Scientist: The target is a lipocalin/cytosolic fatty-acid binding domain-containing protein from Prokaryotic dsDNA virus sp.

Target sequence: MAIDNVQELLEEQLGKRKFDVVTTTAMTSKNYYCIHFLADSAVTTLTCPEAQSGTGSTPSSLERTYTAGTTLFLNVTEIDMSSGLAICYYEQNY

Starting minibinder: NNHHLSSEEAAELRDRLIAEMSPSAQINFFRTTLERVMRRLGIDDRATESEFREFLRRTINFIRENFPLLSDSIIRDIERMIERLWREMKRAAQ

Backbone model:
């Protein structure tokens, strides 16, 4: 167990050190764990591998507009927005 | 508003947005991230009580220092949530 790394990992995973500022460029092949929308945003693609798909569960419904202040705590590998502004925090090294 | 925020401005806005969320939403923000941190550090079913208590102490100190807008009651609820996560990890491994 690497107790010496507790603070470094907490800084990484709680979004204090590494994030992308995302607007209309499609972000692919990412490993985000938290999306903070800072402006009203129109999300056209949101790929969440952990979302269950089946009867009554349609992950594509996450591809919608979000009001400023909305936060998603999901593993996201792809996000594309036609408008808006978001902070997308990386999940570093598994 | 489509302003491009600096990394520091985005982090400050994020901290305010988190503190304005409902208590349950604040706890859920930390739960997802801290579960991942615990697994990365080996604070799971194999960790000793001593290792867990040191992790918990460091984590709560980190949260107090880096999320100064959180109330004491939220901090206490986060601490209880971390203890529940560890108990659940131990139960699941049986």
């Amino acid at each position: 167990m690497a107790i010496d790394n507790v603070q470094e990992l907490l800084e990484e995973q709680l979004g204090k050190r590494k994030f992308d500022v995302v607007t209309t460029t499609a972000m692919t092949s990412k490993n985000y764990y938290c999306i903070h929308f800072l402006a009203d945003s129109a999300v056209t693609t949101l790929t969440c591998p952990e979302a269950q798909s089946g009867t009554g569960s349609t992950p594509s419904s996450l591809e919608r507009t979000y009001t400023a202040g909305t936060t998603l705590f999901l593993n996201v590998t792809e996000i594309d927005m036609s408008s808006g502004l978001a902070i997308c925090y990386y999940e570093q090294n598994y | 508003n489509n302003h491009h925020l600096s990394s520091e401005e985005a982090a400050e806005l994020r901290d305010r947005l988190i503190a304005e969320m409902s208590p349950s939403a604040q706890i859920n923000f930390f739960r997802t991230t801290l579960e991942r941190v615990m697994r990365r550090l080996g604070i799971d079913d194999r960790a000793t009580e001593s290792e867990f208590r040191e992790f918990l102490r460091r984590t709560i100190n980190f949260i107090r220092e880096n999320f100064p807008l959180l109330s004491d009651s939220i901090i206490r609820d986060i601490e209880r949530m971390i203890e529940r996560l560890w108990r659940e990890m131990k139960r699941a491994a049986q």

Colleague: All structures and changes in binding here are predictions, not measurements.

Scientist: What do N1H, H4F, F29Y and R36E do to the binder?

Colleague: They are predicted to diminish binding, so the start remains the running best. Loop residues N1 and H4 have no steady target contact. On helix 2, F29 grazes target L14 and H36, and R36 grazes target Q13 and Y33. The candidate has no reliable pose, so its contacts cannot explain the loss.

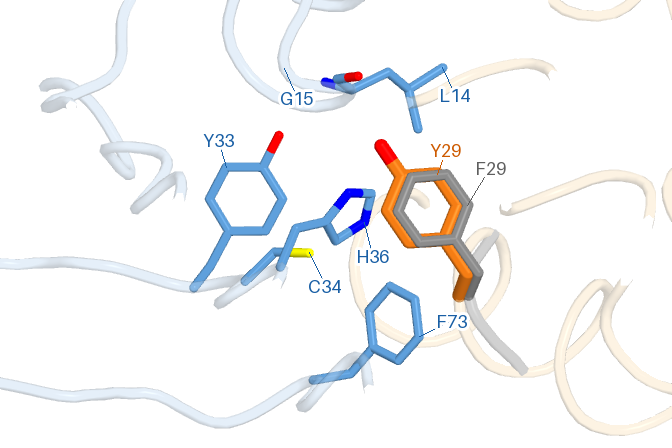
F29Y is overlaid on the earlier pose near target L14 and H36, with the old side chain gray, the new one orange and target residues blue. These views use one predicted model apiece and draw its polar contacts as dashes; only those that persist from model to model count as bonds in the text.

Scientist: How about R36Y and R40D on helix 2, with R58Y and T59W on helix 3?

Colleague: That candidate scores below the start. Originally, R40 rests on target L9, T59 on target L10, and R58 hydrogen-bonds to the backbone of target I3. Bulky rings may fit poorly here, but the new placement is too uncertain to tell.

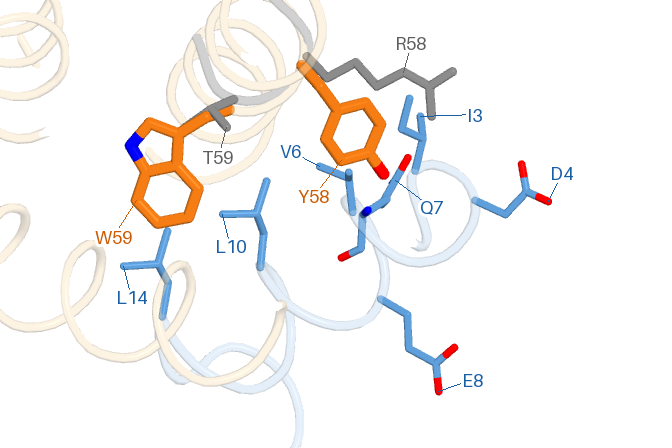
R58Y and T59W are overlaid on the earlier pose near target I3, V6 and L10.

Scientist: And N28K with L41A, both on helix 2?

Colleague: The pair outperforms the start in silico and becomes the running best. N28 has no steady partner, whereas the longer lysine hydrogen-bonds to target T67 and T70 and lies against G69. Binder L41 presses on target V6 and L9, which alanine only brushes. Either added reach or reduced crowding could be responsible.

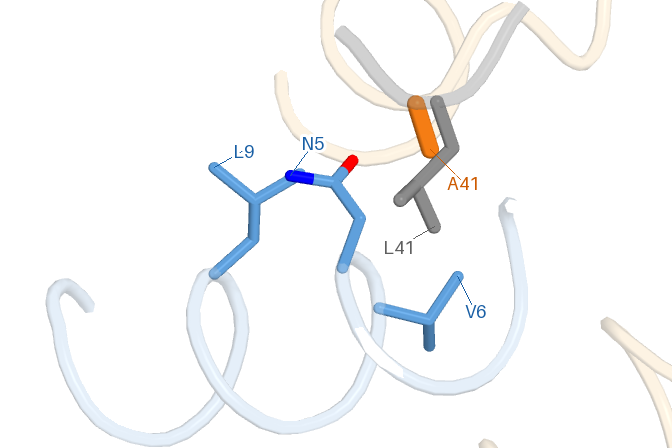
L41A appears beside target N5, V6 and L9, with the old binder overlaid on the new pose.

Scientist: What follows from adding N1H, L34F, V37E and R40N?

Colleague: They are predicted to diminish binding sharply, and no dependable pose emerges. In the running best, V37 sits against target L9 and L10, and R40 forms a salt bridge with target E12. A carboxylate among leucines is probably costly, and neutral asparagine cannot preserve an ion pair.

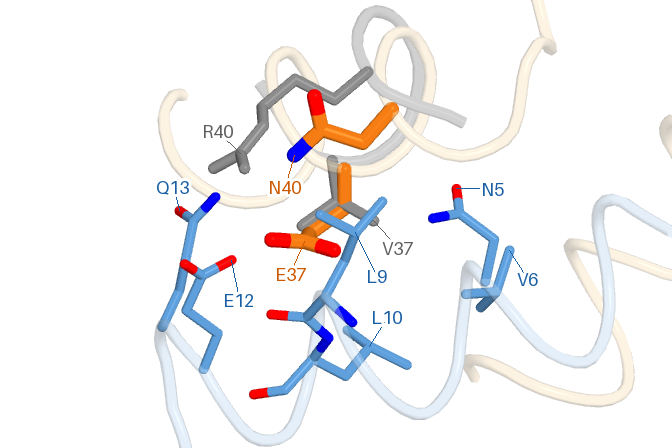
V37E and R40N are overlaid on the earlier pose near target L9, L10 and E12.

Scientist: What about V37I with N66Q?

Colleague: It scores about level with the running best and is not kept. Isoleucine retains valine's contacts with target L9 and L10 and also reaches Q13. On helix 3, Q66 skims target K16, while binder T59 leaves target L10. The site seems to tolerate a slightly larger hydrophobic group.

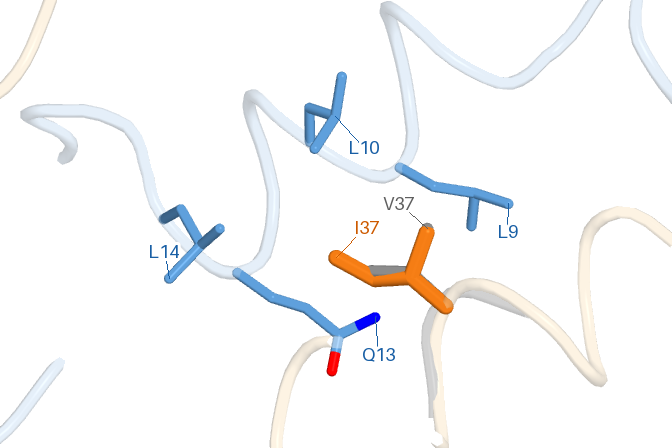
V37I is shown with target L9, L10, Q13 and L14.

Scientist: Suppose V37I comes with S7E, T33S and S73E.

Colleague: That is predicted to boost binding greatly, and all four substitutions carry forward. On helix 1, E7 gains contact with target R17, a plausible charge match. On helix 2, S33 keeps threonine's packing against target Q13 and L14 and adds a hydrogen bond to Q13, which binder I37 again reaches. E73, on helix 4, has no steady target contact. No single substitution can take the credit.

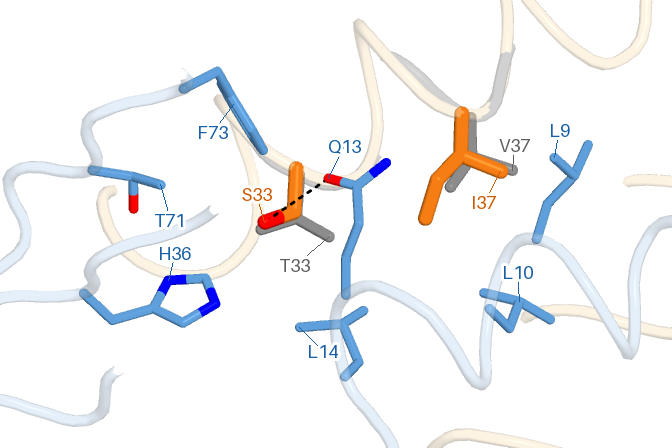
T33S and V37I are shown with target L9, L10, Q13 and L14.

Scientist: How do N66Q and F67Y fare?

Colleague: They underperform the running best in silico. Either amide at position 66 touches target K16. In the following loop, tyrosine keeps phenylalanine's contact with target L14 and adds a hydrogen bond to its backbone. However, binder S33 loses target Q13 and binder F62 loses target Q7, which may outweigh that gain.

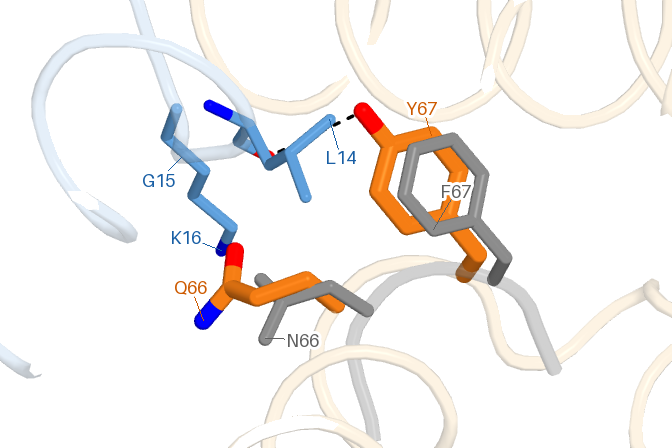
F67Y and N66Q appear beside target L14, G15 and K16.

Scientist: And A10R with R36N?

Colleague: The candidate scores far below the running best. On helix 1, R10 keeps alanine's contact with target F19 and bonds to its backbone. N36 still meets target F73 and gains a hydrogen bond to target Q13, while binder N66 loses target K16. These contacts do not explain so large a drop.

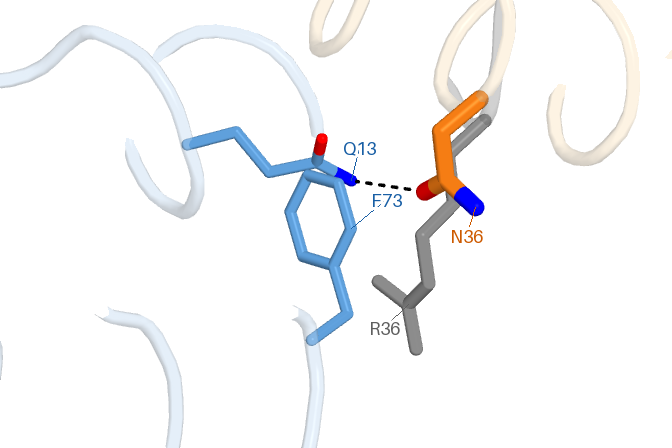
R36N is shown with target Q13 and F73.

Scientist: What if R36N is paired with N66Q instead?

Colleague: This also underperforms badly in silico. N36 bonds to target Q13 but gives up arginine's contact with target F73, and binder S33 loses its hold on Q13. Q66 stays against target K16. Since both R36N candidates fall far, arginine's length or charge probably matters, though neither isolates it.

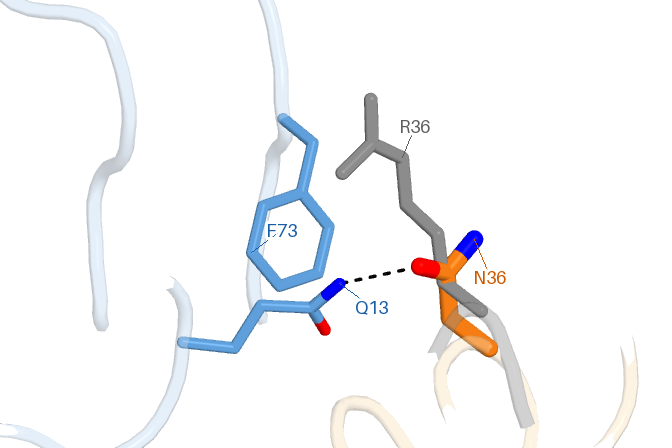
Target Q13 and F73 are drawn around R36N.

Scientist: What happens with E7L and L17Y on helix 1, plus F55Y and R58K on helix 3?

Colleague: Binding is predicted to diminish. Much survives: L7 touches target R17 and now K16, Y17 still meets target L38 and L85, and K58 keeps the backbone bond to target I3. But Y55 loses phenylalanine's contact with I3, and contacts with target Q7 and V21 loosen elsewhere. The cost may be spread over several small changes.

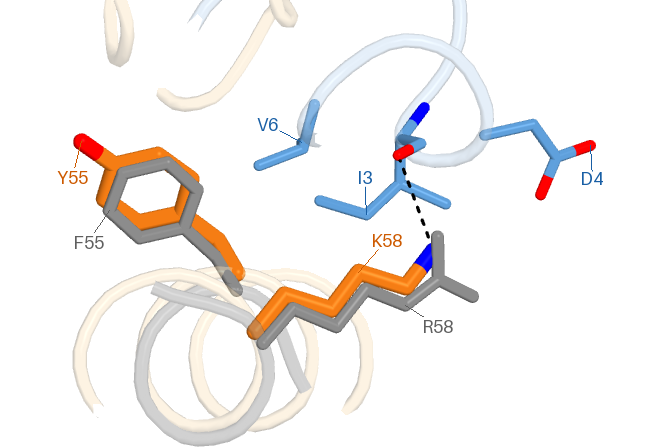
R58K and F55Y are shown with target I3, D4 and V6.

Scientist: How about M21G, F29H, I37S and F67D?

Colleague: Together they score far below the running best, with no trustworthy pose. All four original side chains cover target leucines: M21 meets L38, F29 meets L14 and L38, I37 meets L9 and L10, and F67 meets L14. Glycine and polar replacements probably strip away that hydrophobic cover.

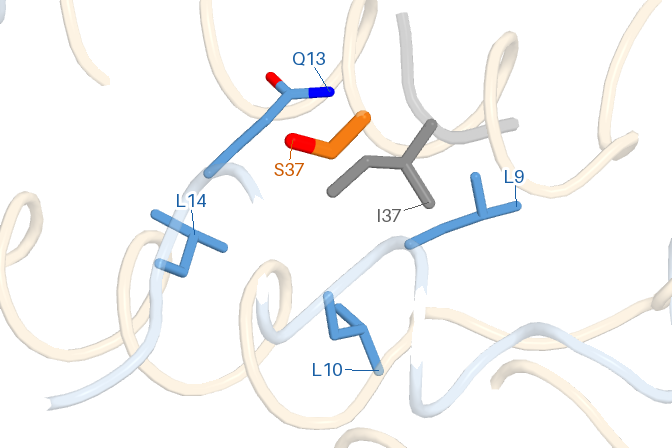
I37S is overlaid on the earlier pose near target L9, L10 and Q13.

Scientist: And F29S with R40I?

Colleague: The pair is predicted to diminish binding steeply, and its placement is uncertain. Serine is probably too small to replace a ring that spans target L14, H36 and L38. Isoleucine at 40 might still touch target L9, but cannot form arginine's salt bridge with target E12.

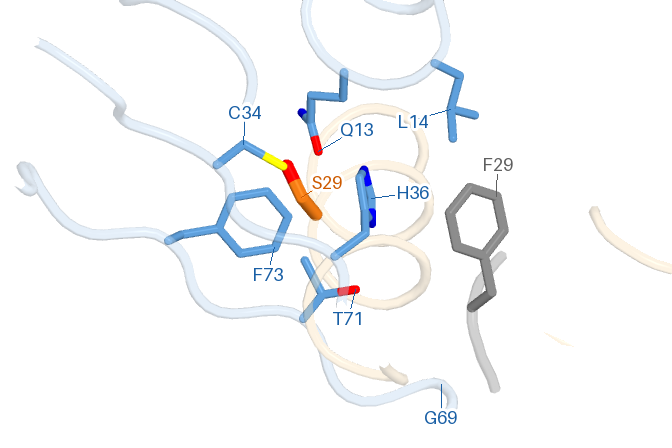
F29S is overlaid on the earlier pose near target L14, H36 and G69.

Scientist: What do L13R and I37K do?

Colleague: They underperform by a wide margin in silico, leaving no credible pose. Binder L13, on helix 1, normally lies against target V21, and I37 against target L9, L10 and Q13. Both substitutions bring charge to largely nonpolar spots, where shedding its surrounding water is likely expensive.

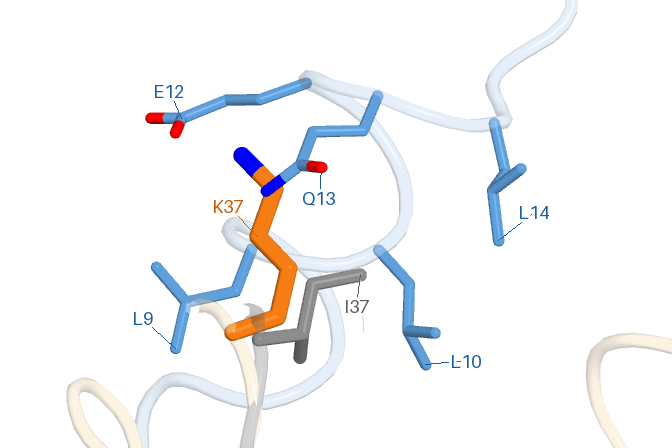
I37K is overlaid on the earlier pose near target L9, L10 and Q13.

Scientist: What of E7L, A10V, F29P and L34V?

Colleague: This candidate scores far below the running best and cannot be placed reliably. Beforehand, E7 meets target R17, A10 meets target F19, and L34 brushes target L10 and L14. Proline at 29 is a plausible culprit, since it removes the aromatic ring and may distort helix 2, but the others could contribute.

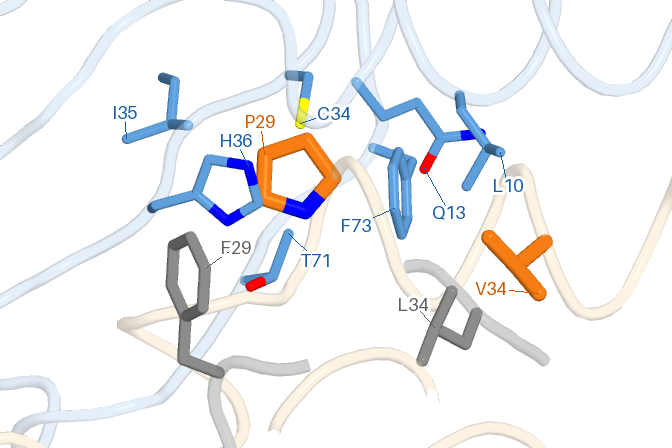
F29P and L34V are overlaid on the earlier pose near target L10, Q13 and H36.

Scientist: How does A41V fare with F67Y?

Colleague: It is predicted to diminish binding greatly. Valine presses on target N5 and V6, where alanine only skims the surface. Y67 again bonds to the backbone of target L14, and again binder S33 loses target Q13. The drop exceeds that of the other F67Y candidate, which casts suspicion on valine.

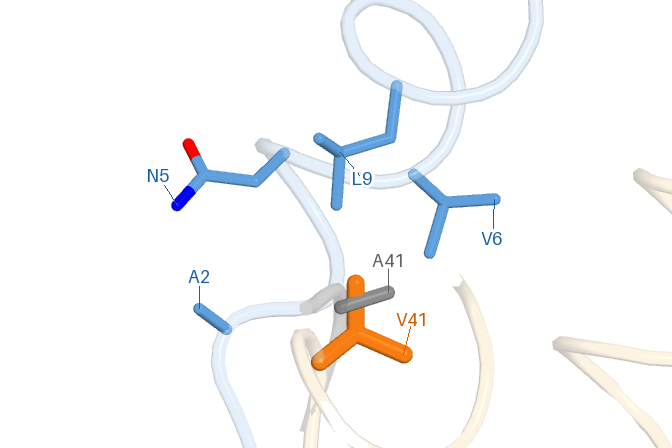
A41V is shown with target A2, N5, V6 and L9.

Scientist: And S33A with S50R?

Colleague: That scores below the running best. Alanine keeps contact with target L14 but loses both the packing and the hydrogen bond with target Q13. Position 50, on helix 3, has no steady target contact either way, so the missing hydroxyl is the likelier cause.

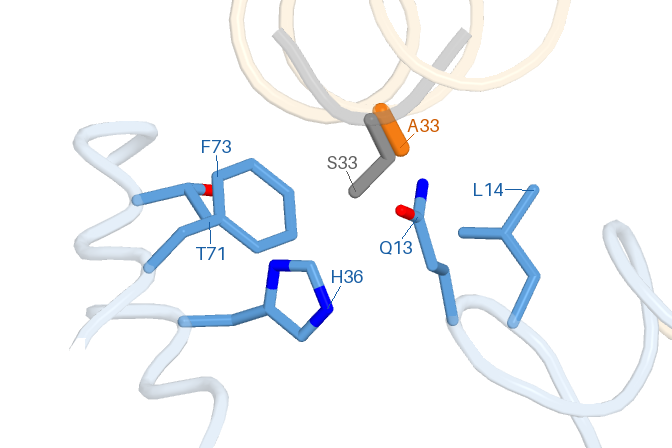
S33A appears beside target Q13 and L14.

Scientist: What about A25Y and T32L on helix 2?

Colleague: They underperform heavily in silico, with no clear pose. A25 ordinarily sits against target A68, and T32 against strand residues T71 and F73 of the target. Larger side chains may keep the helix from lying close enough.

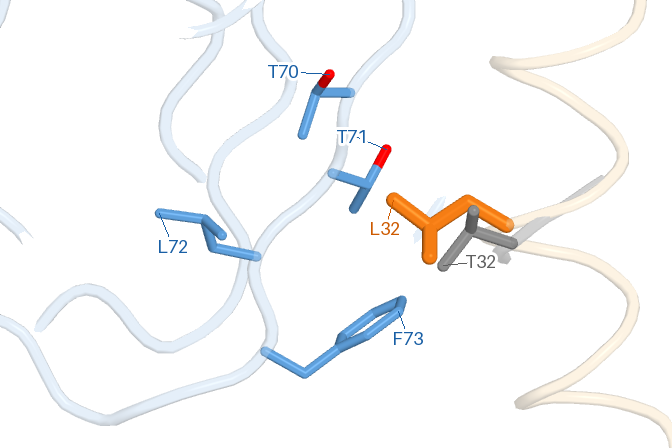
T32L is overlaid on the earlier pose near target T71 and F73.

Scientist: Suppose L13V accompanies A41V.

Colleague: The result scores far below the running best. The shorter V13 no longer reaches target V21, V41 pushes against target A2 and V6, and binder S33 loses its bond to target Q13. Both A41V candidates are consistent with limited room at 41, although each carries another substitution.

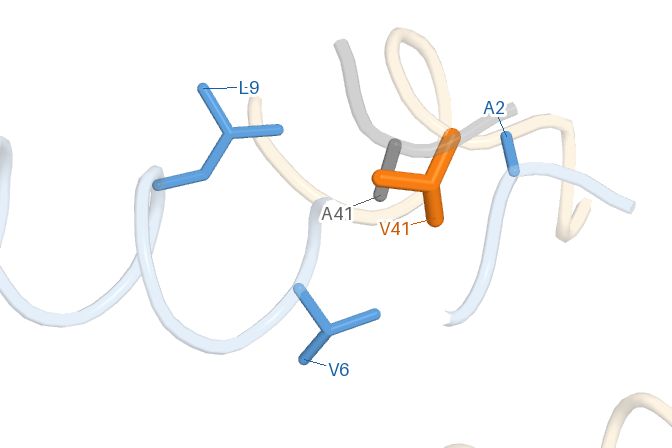
A41V is shown with target A2, V6 and L9.

Scientist: And I18V with F29M?

Colleague: They are predicted to boost binding greatly, giving a new running best. On helix 1, V18 keeps isoleucine's contact with target L38. M29 gives up the ring's contacts with target L14 and L38, keeps H36, and settles against G69, where the two backbones form a hydrogen bond. Binder E54 also gains target I3, and E65 a backbone hydrogen bond with target K16. Flexible methionine may let helix 2 approach more closely, though its effect is not separated from that of I18V.

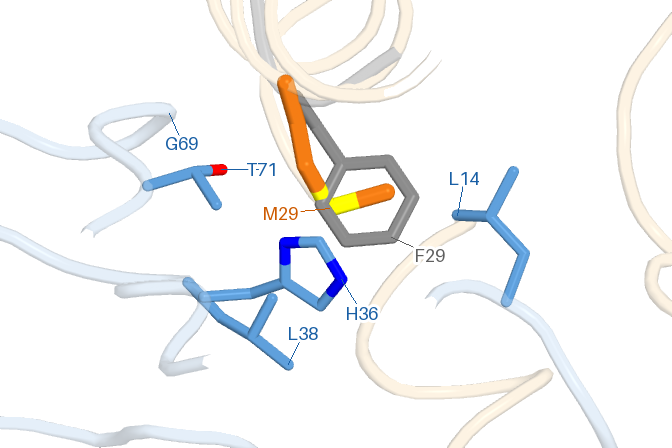
F29M is shown with target L14, H36, L38 and G69.

Scientist: Which design is best overall?

Colleague: That last candidate, which carries S7E, I18V, N28K, F29M, T33S, V37I, L41A and S73E. It scores far above the start, and its interface is predicted with confidence.

Final sequence: NNHHLSEEEAAELRDRLVAEMSPSAQIKMFRTSLERIMRRAGIDDRATESEFREFLRRTINFIRENFPLLSDEIIRDIERMIERLWREMKRAAQ

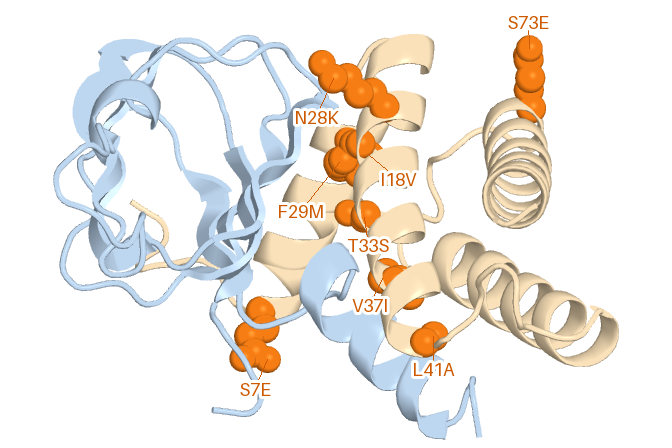
The final complex shows the target in pale blue and the binder in pale orange, with side chains that differ from the start as orange spheres.

Scientist: So what does this target want from a binder?

Colleague: The predictions favor hydrophobic cover for the target helix bearing V6, L9, L10 and L14, supplied by binder F30, F55, F62, F67 and isoleucine or valine at 37. A second nonpolar patch, target F19, V21, L38 and L85, is met by binder A10, L13, L17, V18 and M21. Near target H36 and G69, flexible, nonpolar methionine appears to suit position 29.

Around these patches, they favor polar side chains with the right reach: K28 for target T67 and T70, S33 for target Q13, R36 for target Y33 and F73, and R40 for target E12. Binder R14 and R58 bond to the target backbone, and E7 lies against target R17.

Because the substitutions come in groups, the warnings are inferences. The predictions favor keeping binder positions 25, 32 and 41 small. They argue against charge at 13 or 37, serine or proline at 29, and replacing the arginines at 36 and 40. They also caution against gaining a hydrogen bond, as Y67 does, when established contacts are lost alongside it.